The target is a bacterial DUF86 domain-containing protein.

Target sequence: MDNEVVLNKLESLRRCLNRIQSKTPESYELLANDYDLQDIIVLNLERAIQTCVDIALHIISTQEINVPDTMSKAFFALTNAGLLNQETAERMAKAVGFRNTAVHAYQELDWQIIYSIITLRLDDFKAFAKQMYDLMEQQQPDKP

Starting minibinder sequence: QNFPSMQEVHRQFSRAFQRFTEVAKRTGSPEAMAKAERALEAFLSYLAAYDEQGKPDARALREFERAAQ

A model of the two together, with the target as the first chain:
Amino acid sequence: MDNEVVLNKLESLRRCLNRIQSKTPESYELLANDYDLQDIIVLNLERAIQTCVDIALHIISTQEINVPDTMSKAFFALTNAGLLNQETAERMAKAVGFRNTAVHAYQELDWQIIYSIITLRLDDFKAFAKQMYDLMEQQQPDKP
Amino acid sequence: QNFPSMQEVHRQFSRAFQRFTEVAKRTGSPEAMAKAERALEAFLSYLAAYDEQGKPDARALREFERAAQ
Repeated sequence: MDNEVVLNKLESLRRCLNRIQSKTPESYELLANDYDLQDIIVLNLERAIQTCVDIALHIISTQEINVPDTMSKAFFALTNAGLLNQETAERMAKAVGFRNTAVHAYQELDWQIIYSIITLRLDDFKAFAKQMYDLMEQQQPDKP
Repeated sequence: QNFPSMQEVHRQFSRAFQRFTEVAKRTGSPEAMAKAERALEAFLSYLAAYDEQGKPDARALREFERAAQ
């Protein structure tokens, strides 16, 4: 498995999450009324979700796991291979469903929904990142 | 047969979430925050089922509506 590719993607994910966290305002109303915050948060949230999908797909490709037929199923494929716990896979699949139904197909974004996600669900991304870091460490525990 | 539109579901969630978080802010109640978290979880479950099926899922909708009360 090419751990450097996964580790680079995990660093990109960390930057996205840090950026969202540093820019999250104290209230929904502040987000709903600030176009600059909206742009920063939506860009980084969508990028965080896609980066998690890309990490999962990369691991699937390199570990000869059966290729899933949807992006959200990529997380369950990792669970079935013993690489990601079930709760985290479910939470990540829900993030993909949110992106697909609310972000990509949406003429006007619902900032209350986005605010609820960035205030209550960022830990799901962190839990995914932690499990993927731990996986990469196990496969490269001591460099000569 | 007559499922609410996605816009109506979004509105139901937003109202419930605001109601629960306002109580949590005012009282410091962990139970009120737990209700907000459960409503979000059920809403995201409905969105995920919708995304997978390409249409409303009746069971996921009922669970969301219960959580949003």

All structures and binding effects here are computed rather than measured, so they may not hold up in an experiment.

Trial 1 makes the substitution S14N in the binder's first helix, where serine hydrogen bonds to target D110 and rests against Q112. Computed binding goes down, so the starting design remains the template, meaning the best design so far, on which each trial is built. Asparagine keeps both interactions, but binder F13 loses contact with target S116. The longer side chain may nudge the helix out of its close fit.

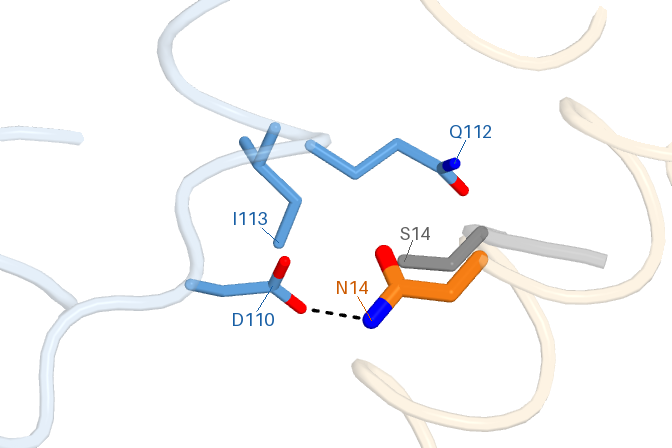
S14N beside target D110, Q112 and I113, with the old side chain in gray, the new one in orange and target residues in blue. Here and below, any dashes link polar atoms that lie close in one sampled model; some don't hold up in repeat predictions, and the text doesn't count them.

Trial 2 is L40A in the second helix, where leucine sits against target S116, L120 and R121. This is predicted to be severely damaging, and L40 stays. The variant has no reliable bound structure from which to read contacts. Alanine probably leaves a gap where leucine fills the space between L120 and the nonpolar part of R121.

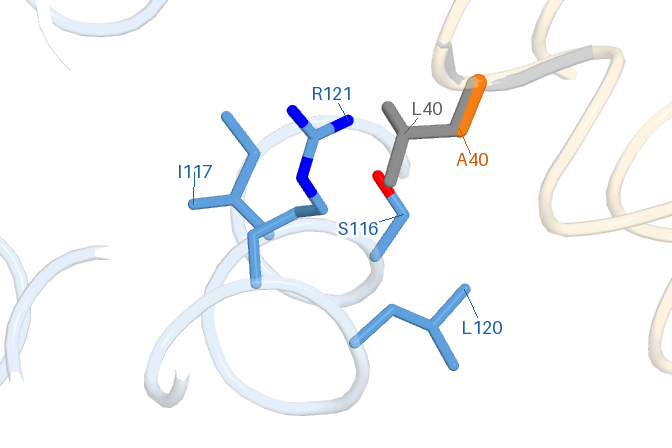
L40A laid onto the template's pose, near target S116, I117, L120 and R121.

Trial 3, K55E, reverses the charge of a binder loop residue that has no consistent contact with the target. Computed binding goes up, and E55 becomes part of the template. Glutamate finds no regular partner either, so the contacts do not explain the gain. An effect on overall charge or loop conformation is possible.

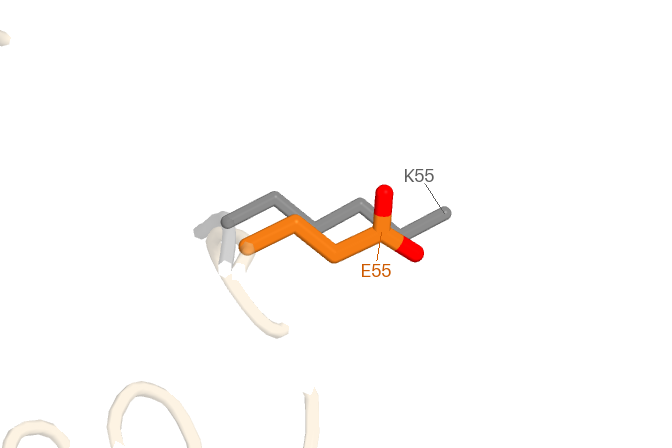
K55E in the binder loop, with no target residue close enough to be drawn.

Trial 4 combines L47G and E52Y in the second helix. Binder L47 lies against target F98, while E52 only grazes target K73. The pair is predicted to be damaging and is dropped. Y52 packs against K73, and binder H10 picks up target A102, but G47 merely skims G97 and T101. Losing the F98 contact and putting a flexible glycine in a helix are plausible costs, though neither substitution is tested alone.

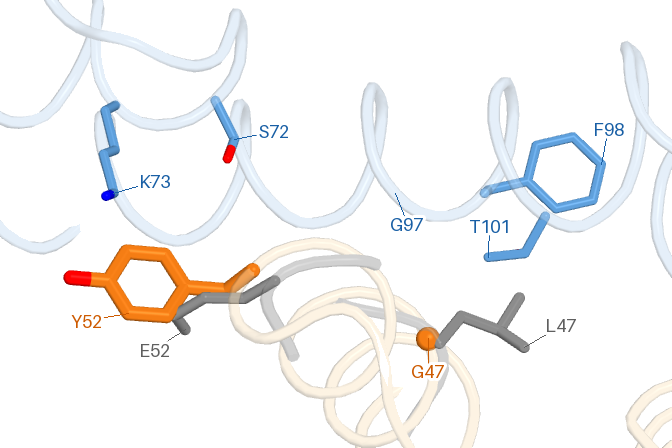
L47G and E52Y with target S72, K73, G97, F98 and T101.

In trial 5, M6L changes a first-helix methionine that makes no lasting contact with the target. Computed binding is essentially unchanged, and the template keeps M6. Leucine just brushes target T101, presumably burying too little surface to matter.

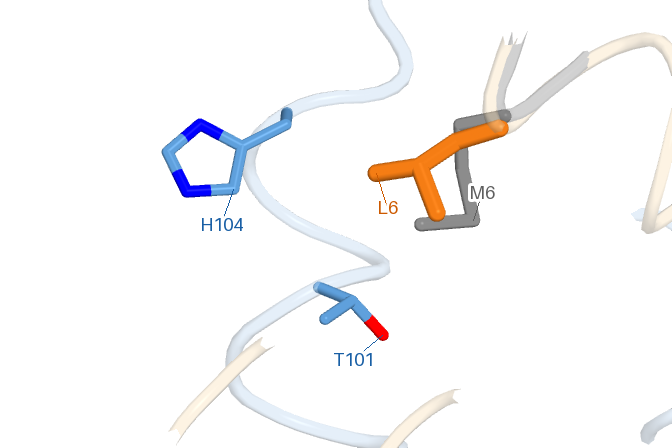
M6L near target T101 and H104.

Trial 6 pairs E41M with F43W, both in the second helix. Binder E41 forms salt bridges with target R91, K94 and R121 and also packs against K94, while F43 contacts target I113. Computed binding falls sharply, and neither substitution is kept. The variant cannot be placed on the target with confidence. Methionine removes the charge that complements the basic patch, and tryptophan may be too bulky beside I113, so either or both could be responsible.

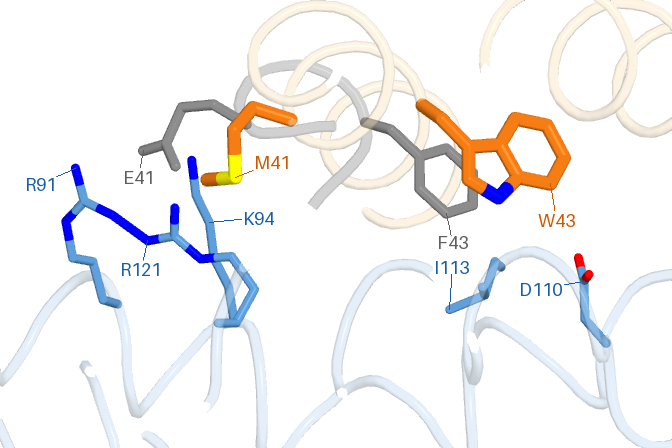
E41M and F43W with target R91, K94, D110, I113 and R121.

Trial 7 introduces Q7P and D51R. Binder Q7, in the first helix, has no stable target partner, whereas D51, in the second, lies against target G97 and N100 and hydrogen bonds to N100. The combination is predicted to be very damaging, leaving the template as it is. No dependable binding mode emerges. Proline could disrupt the first helix, and a long, positive arginine may not fit where a short aspartate accepts a hydrogen bond, but this trial cannot separate the two.

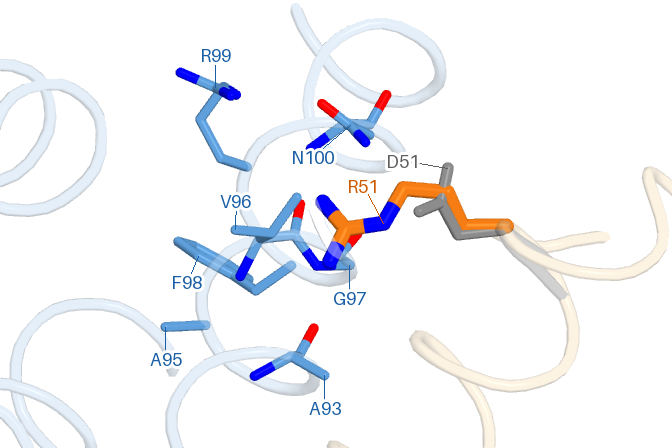
D51R laid onto the template's pose, with nearby target residues including V96, G97 and N100.

Trial 8 tests H10Q in the first helix, where the template's histidine leans on target I113. The substitution is predicted to be advantageous and is carried forward. Glutamine contacts the same isoleucine, so no new partner accounts for the gain. Perhaps its flexible, neutral side chain settles more easily than a ring on this partly polar surface.

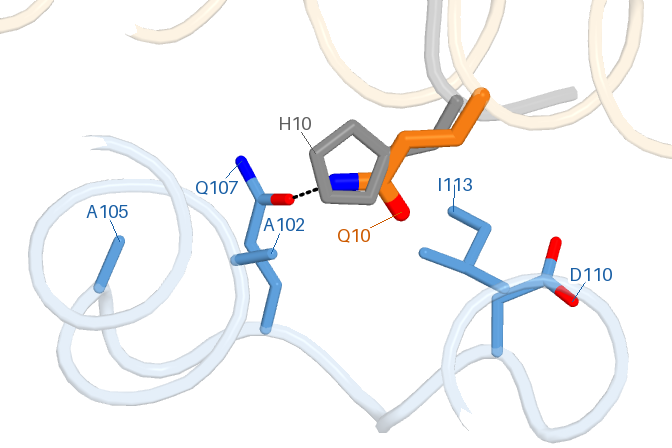
H10Q among target A102, A105, Q107, D110 and I113.

Trial 9 makes E41D and A48L in the second helix. In the current template, E41 forms salt bridges with target K94 and R121, and A48 touches K94. Computed binding rises, and both substitutions join the template. D41 preserves those salt bridges with a shorter side chain, while L48 reaches target A93 as well as K94. Extra nonpolar packing with the charge pairing intact is a reasonable explanation, although the credit belongs to the pair.

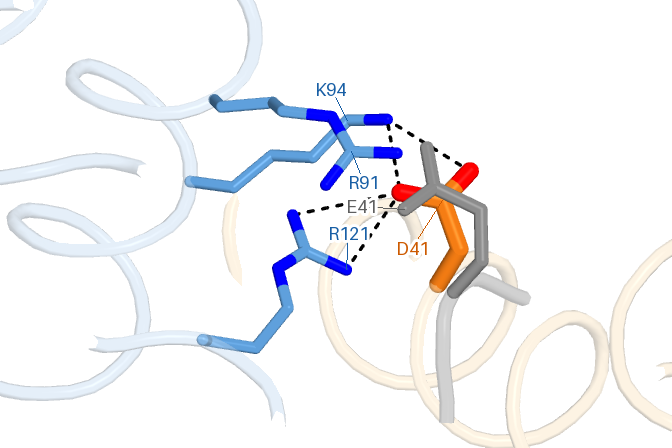
E41D facing target R91, K94 and R121.

Trial 10, E52Q, removes the charge from a binder residue in glancing contact with target S72 and K73. It is predicted to be tolerated, with no real gain, so E52 stays. Glutamine touches the same residues just as lightly, which suggests that any attraction between E52 and K73 contributes little.

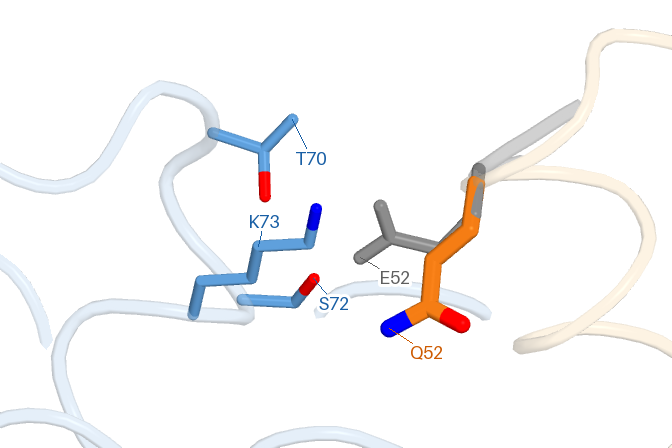
E52Q near target T70, S72 and K73.

Trial 11 changes both helices, with F17Y and L48M. Binder F17 nestles against target Q112, S116 and L120, and L48 covers target A93 and K94. Computed binding goes down, and the template retains F17 and L48. Both new residues keep the old partners, so the contacts give no clear cause. Tyrosine's hydroxyl may be costly to bury, or flexible methionine may pack less firmly than leucine.

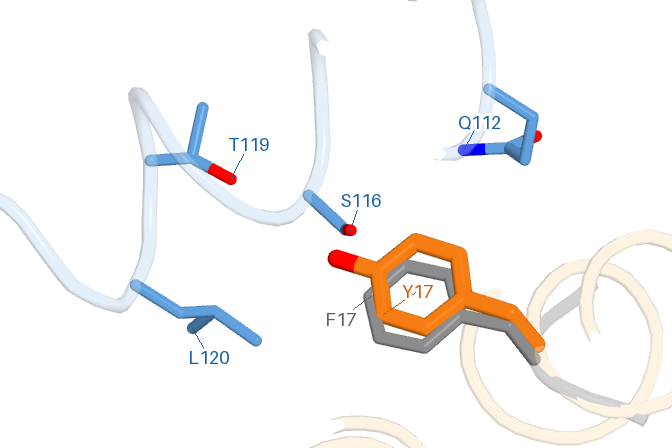
F17Y with target Q112, S116, T119 and L120.

Trial 12 combines L44F and L47A. Binder L44 contacts target K94 and F98, and L47, a helical turn away, also meets F98. The result is a large drop in computed binding, and both leucines stay. F44 adds contacts with target I117 and R121, and binder F43 now reaches F98, but A47 only grazes G97, F98 and T101. New contacts need not mean a better fit: the ring may crowd the site, while alanine may leave F98 poorly covered. Trial 4 also shortens L47 and loses ground, although it too carries another substitution.

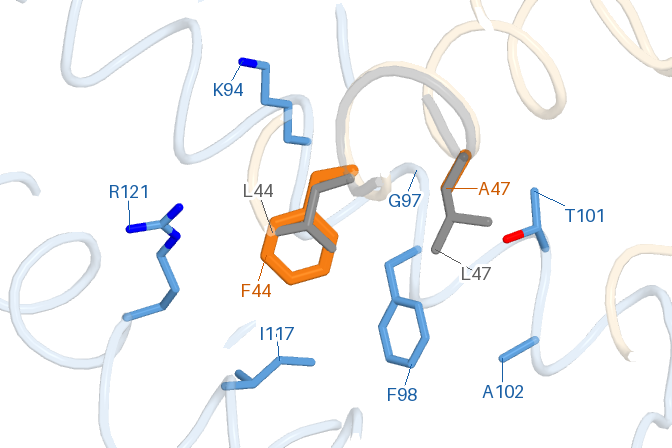
L44F and L47A with surrounding target residues, including K94, F98, I117 and R121.

Trial 13 brings together E37K and E52L in the second helix. Binder E37 rests on target L120, and E52 skims target S72 and K73. Computed binding holds about level, and the pair is not adopted. K37 still lies against L120, and L52 now packs against K73. The L120 contact probably uses the methylene groups that glutamate and lysine share, which would make the charge unimportant.

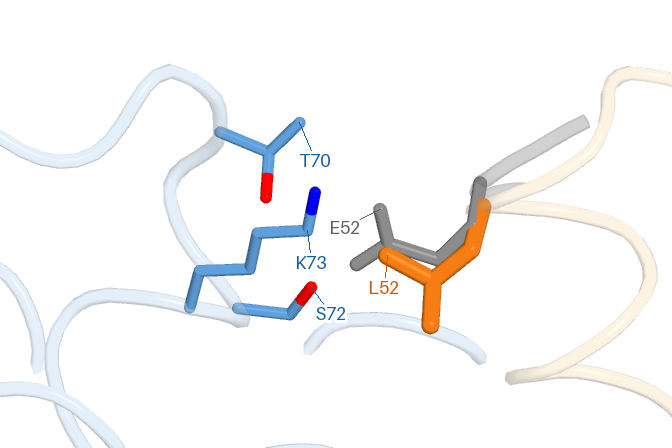
E52L beside target T70, S72 and K73.

Trial 14 tries M33E with E52M. Binder M33, in the second helix, contacts target L120, while E52 has its light contact with S72 and K73. Together they are predicted to be tolerated, and the template is unchanged. E33 no longer engages the target, and M52 settles against K73. A loss and a gain could be cancelling, or both positions may be too peripheral to count for much.

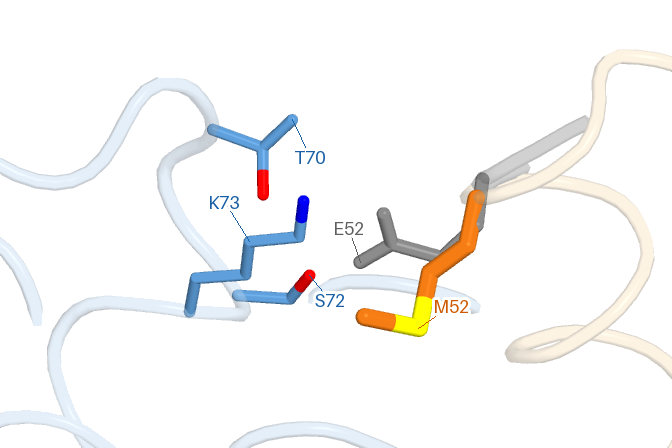
E52M beside target T70, S72 and K73.

Trial 15 makes F43D and S45Q. Binder F43 packs against target I113, and S45 hydrogen bonds to target K94. Computed binding drops steeply, and both are discarded. The binder shifts on the target, with D43 making no lasting contact and Q45 lying against R121. In the first helix, Q10 loses target I113 and S14 loses D110 and Q112, while F13 gains target Q112 and F17 gains Y28 and Y115. A carboxylate in place of a hydrophobic ring could drive this rearrangement, but the lost K94 hydrogen bond may contribute too.

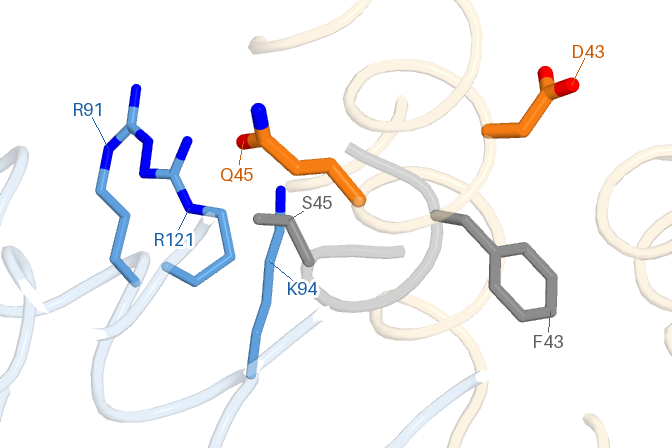
S45Q and F43D, with the old binder laid onto the new pose and target R91, K94 and R121 drawn.

Trial 16 is Q7I, at a first-helix position that now lightly touches target E108. There is no appreciable change in computed binding, and Q7 is retained. Isoleucine brushes target Q107 instead, apparently finding no nonpolar pocket to fill at this edge of the interface.

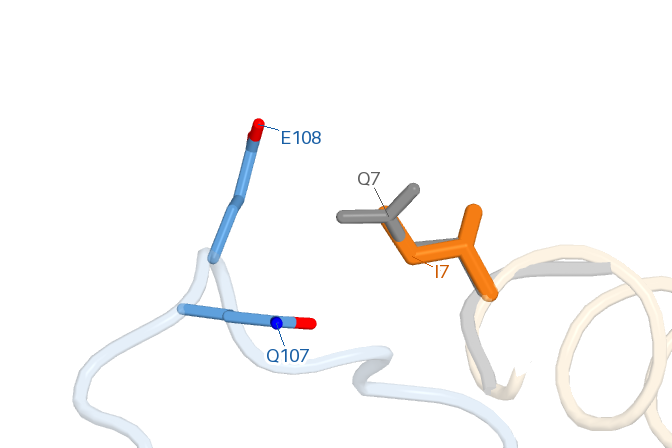
Q7I near target Q107 and E108.

Trial 17 tests F43M, replacing the binder ring that rests on target I113. The substitution is predicted to be tolerated, and the template keeps F43. Methionine maintains the I113 contact. Elsewhere, binder Q10, F13 and L44 gain packing with target D110, Q112 and I117, respectively, while binder Q18 loses its packing with Q112. A flexible hydrophobic side chain seems able to do the job of the aromatic ring here.

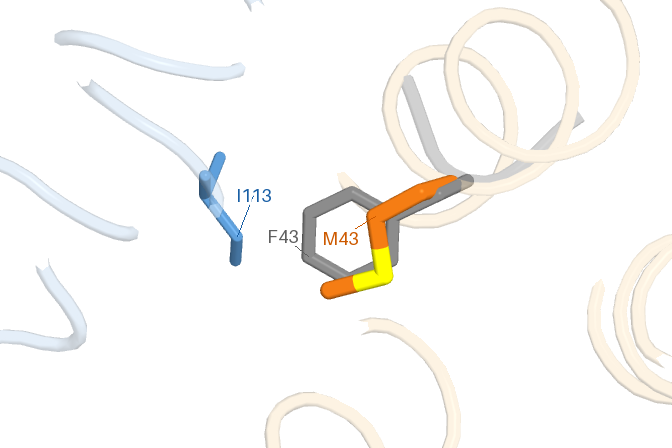
F43M against target I113.

Trial 18, Q7E, puts a negative charge where the binder's glutamine grazes target E108. Computed binding stays about the same, so the substitution is not carried forward. E7 makes only faint contact with target Q107. It probably has room to turn away from the like charge of E108, and as with isoleucine, it gains nothing useful there.

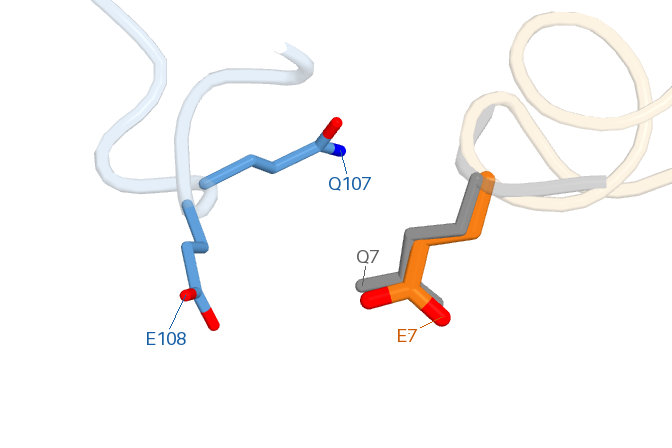
Q7E near target Q107 and E108.

The best design overall carries H10Q, E41D, A48L and K55E. Its computed binding is far above that of the starting design, and its interface is predicted with confidence.

Final sequence: QNFPSMQEVQRQFSRAFQRFTEVAKRTGSPEAMAKAERALDAFLSYLLAYDEQGEPDARALREFERAAQ

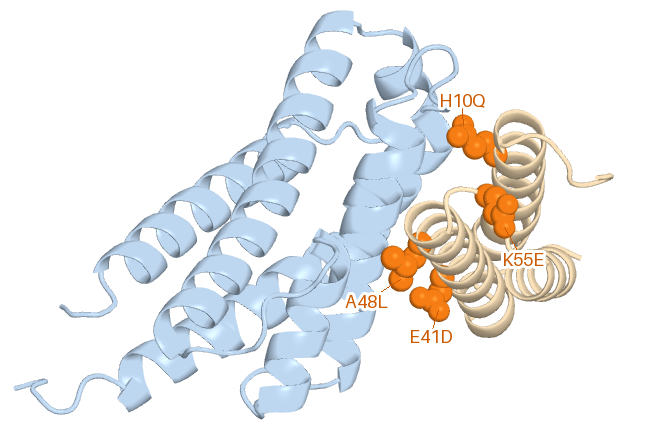
The final complex, with the target in pale blue, the binder in pale orange and the side chains changed by H10Q, E41D, A48L and K55E as orange spheres.

For this target, the predictions favor two helices that present closely fitting hydrophobic side chains. Binder L40, against target S116, L120 and R121, has the clearest support, since shortening it alone causes a large predicted loss. Leucines at 44, 47 and 48 cover target A93, K94 and F98, though the evidence for them comes from paired substitutions. Binder F13 and F17 cover the stretch from target Q112 to L120, and position 43 accepts either phenylalanine or methionine against I113.

Around that core, the favored design has an acidic residue at binder position 41 facing target K94 and R121. It keeps short hydrogen bonding side chains at S14, S45 and D51 for target D110, K94 and N100, respectively, along with Q18 for target Q112. Glutamine is preferred to histidine at binder position 10, and glutamate to lysine at 55, for reasons the contacts do not reveal. Binder positions 6, 7, 33, 37 and 52 accept some variation with little predicted benefit.

The predictions argue against trimming L40 to alanine or lengthening S14 to asparagine. With less certainty about the individual causes, they also disfavor shrinking L47, removing the negative charge at 41, and introducing proline at 7, tyrosine at 17, aspartate or tryptophan at 43, phenylalanine at 44, glutamine at 45, methionine at 48 or arginine at 51.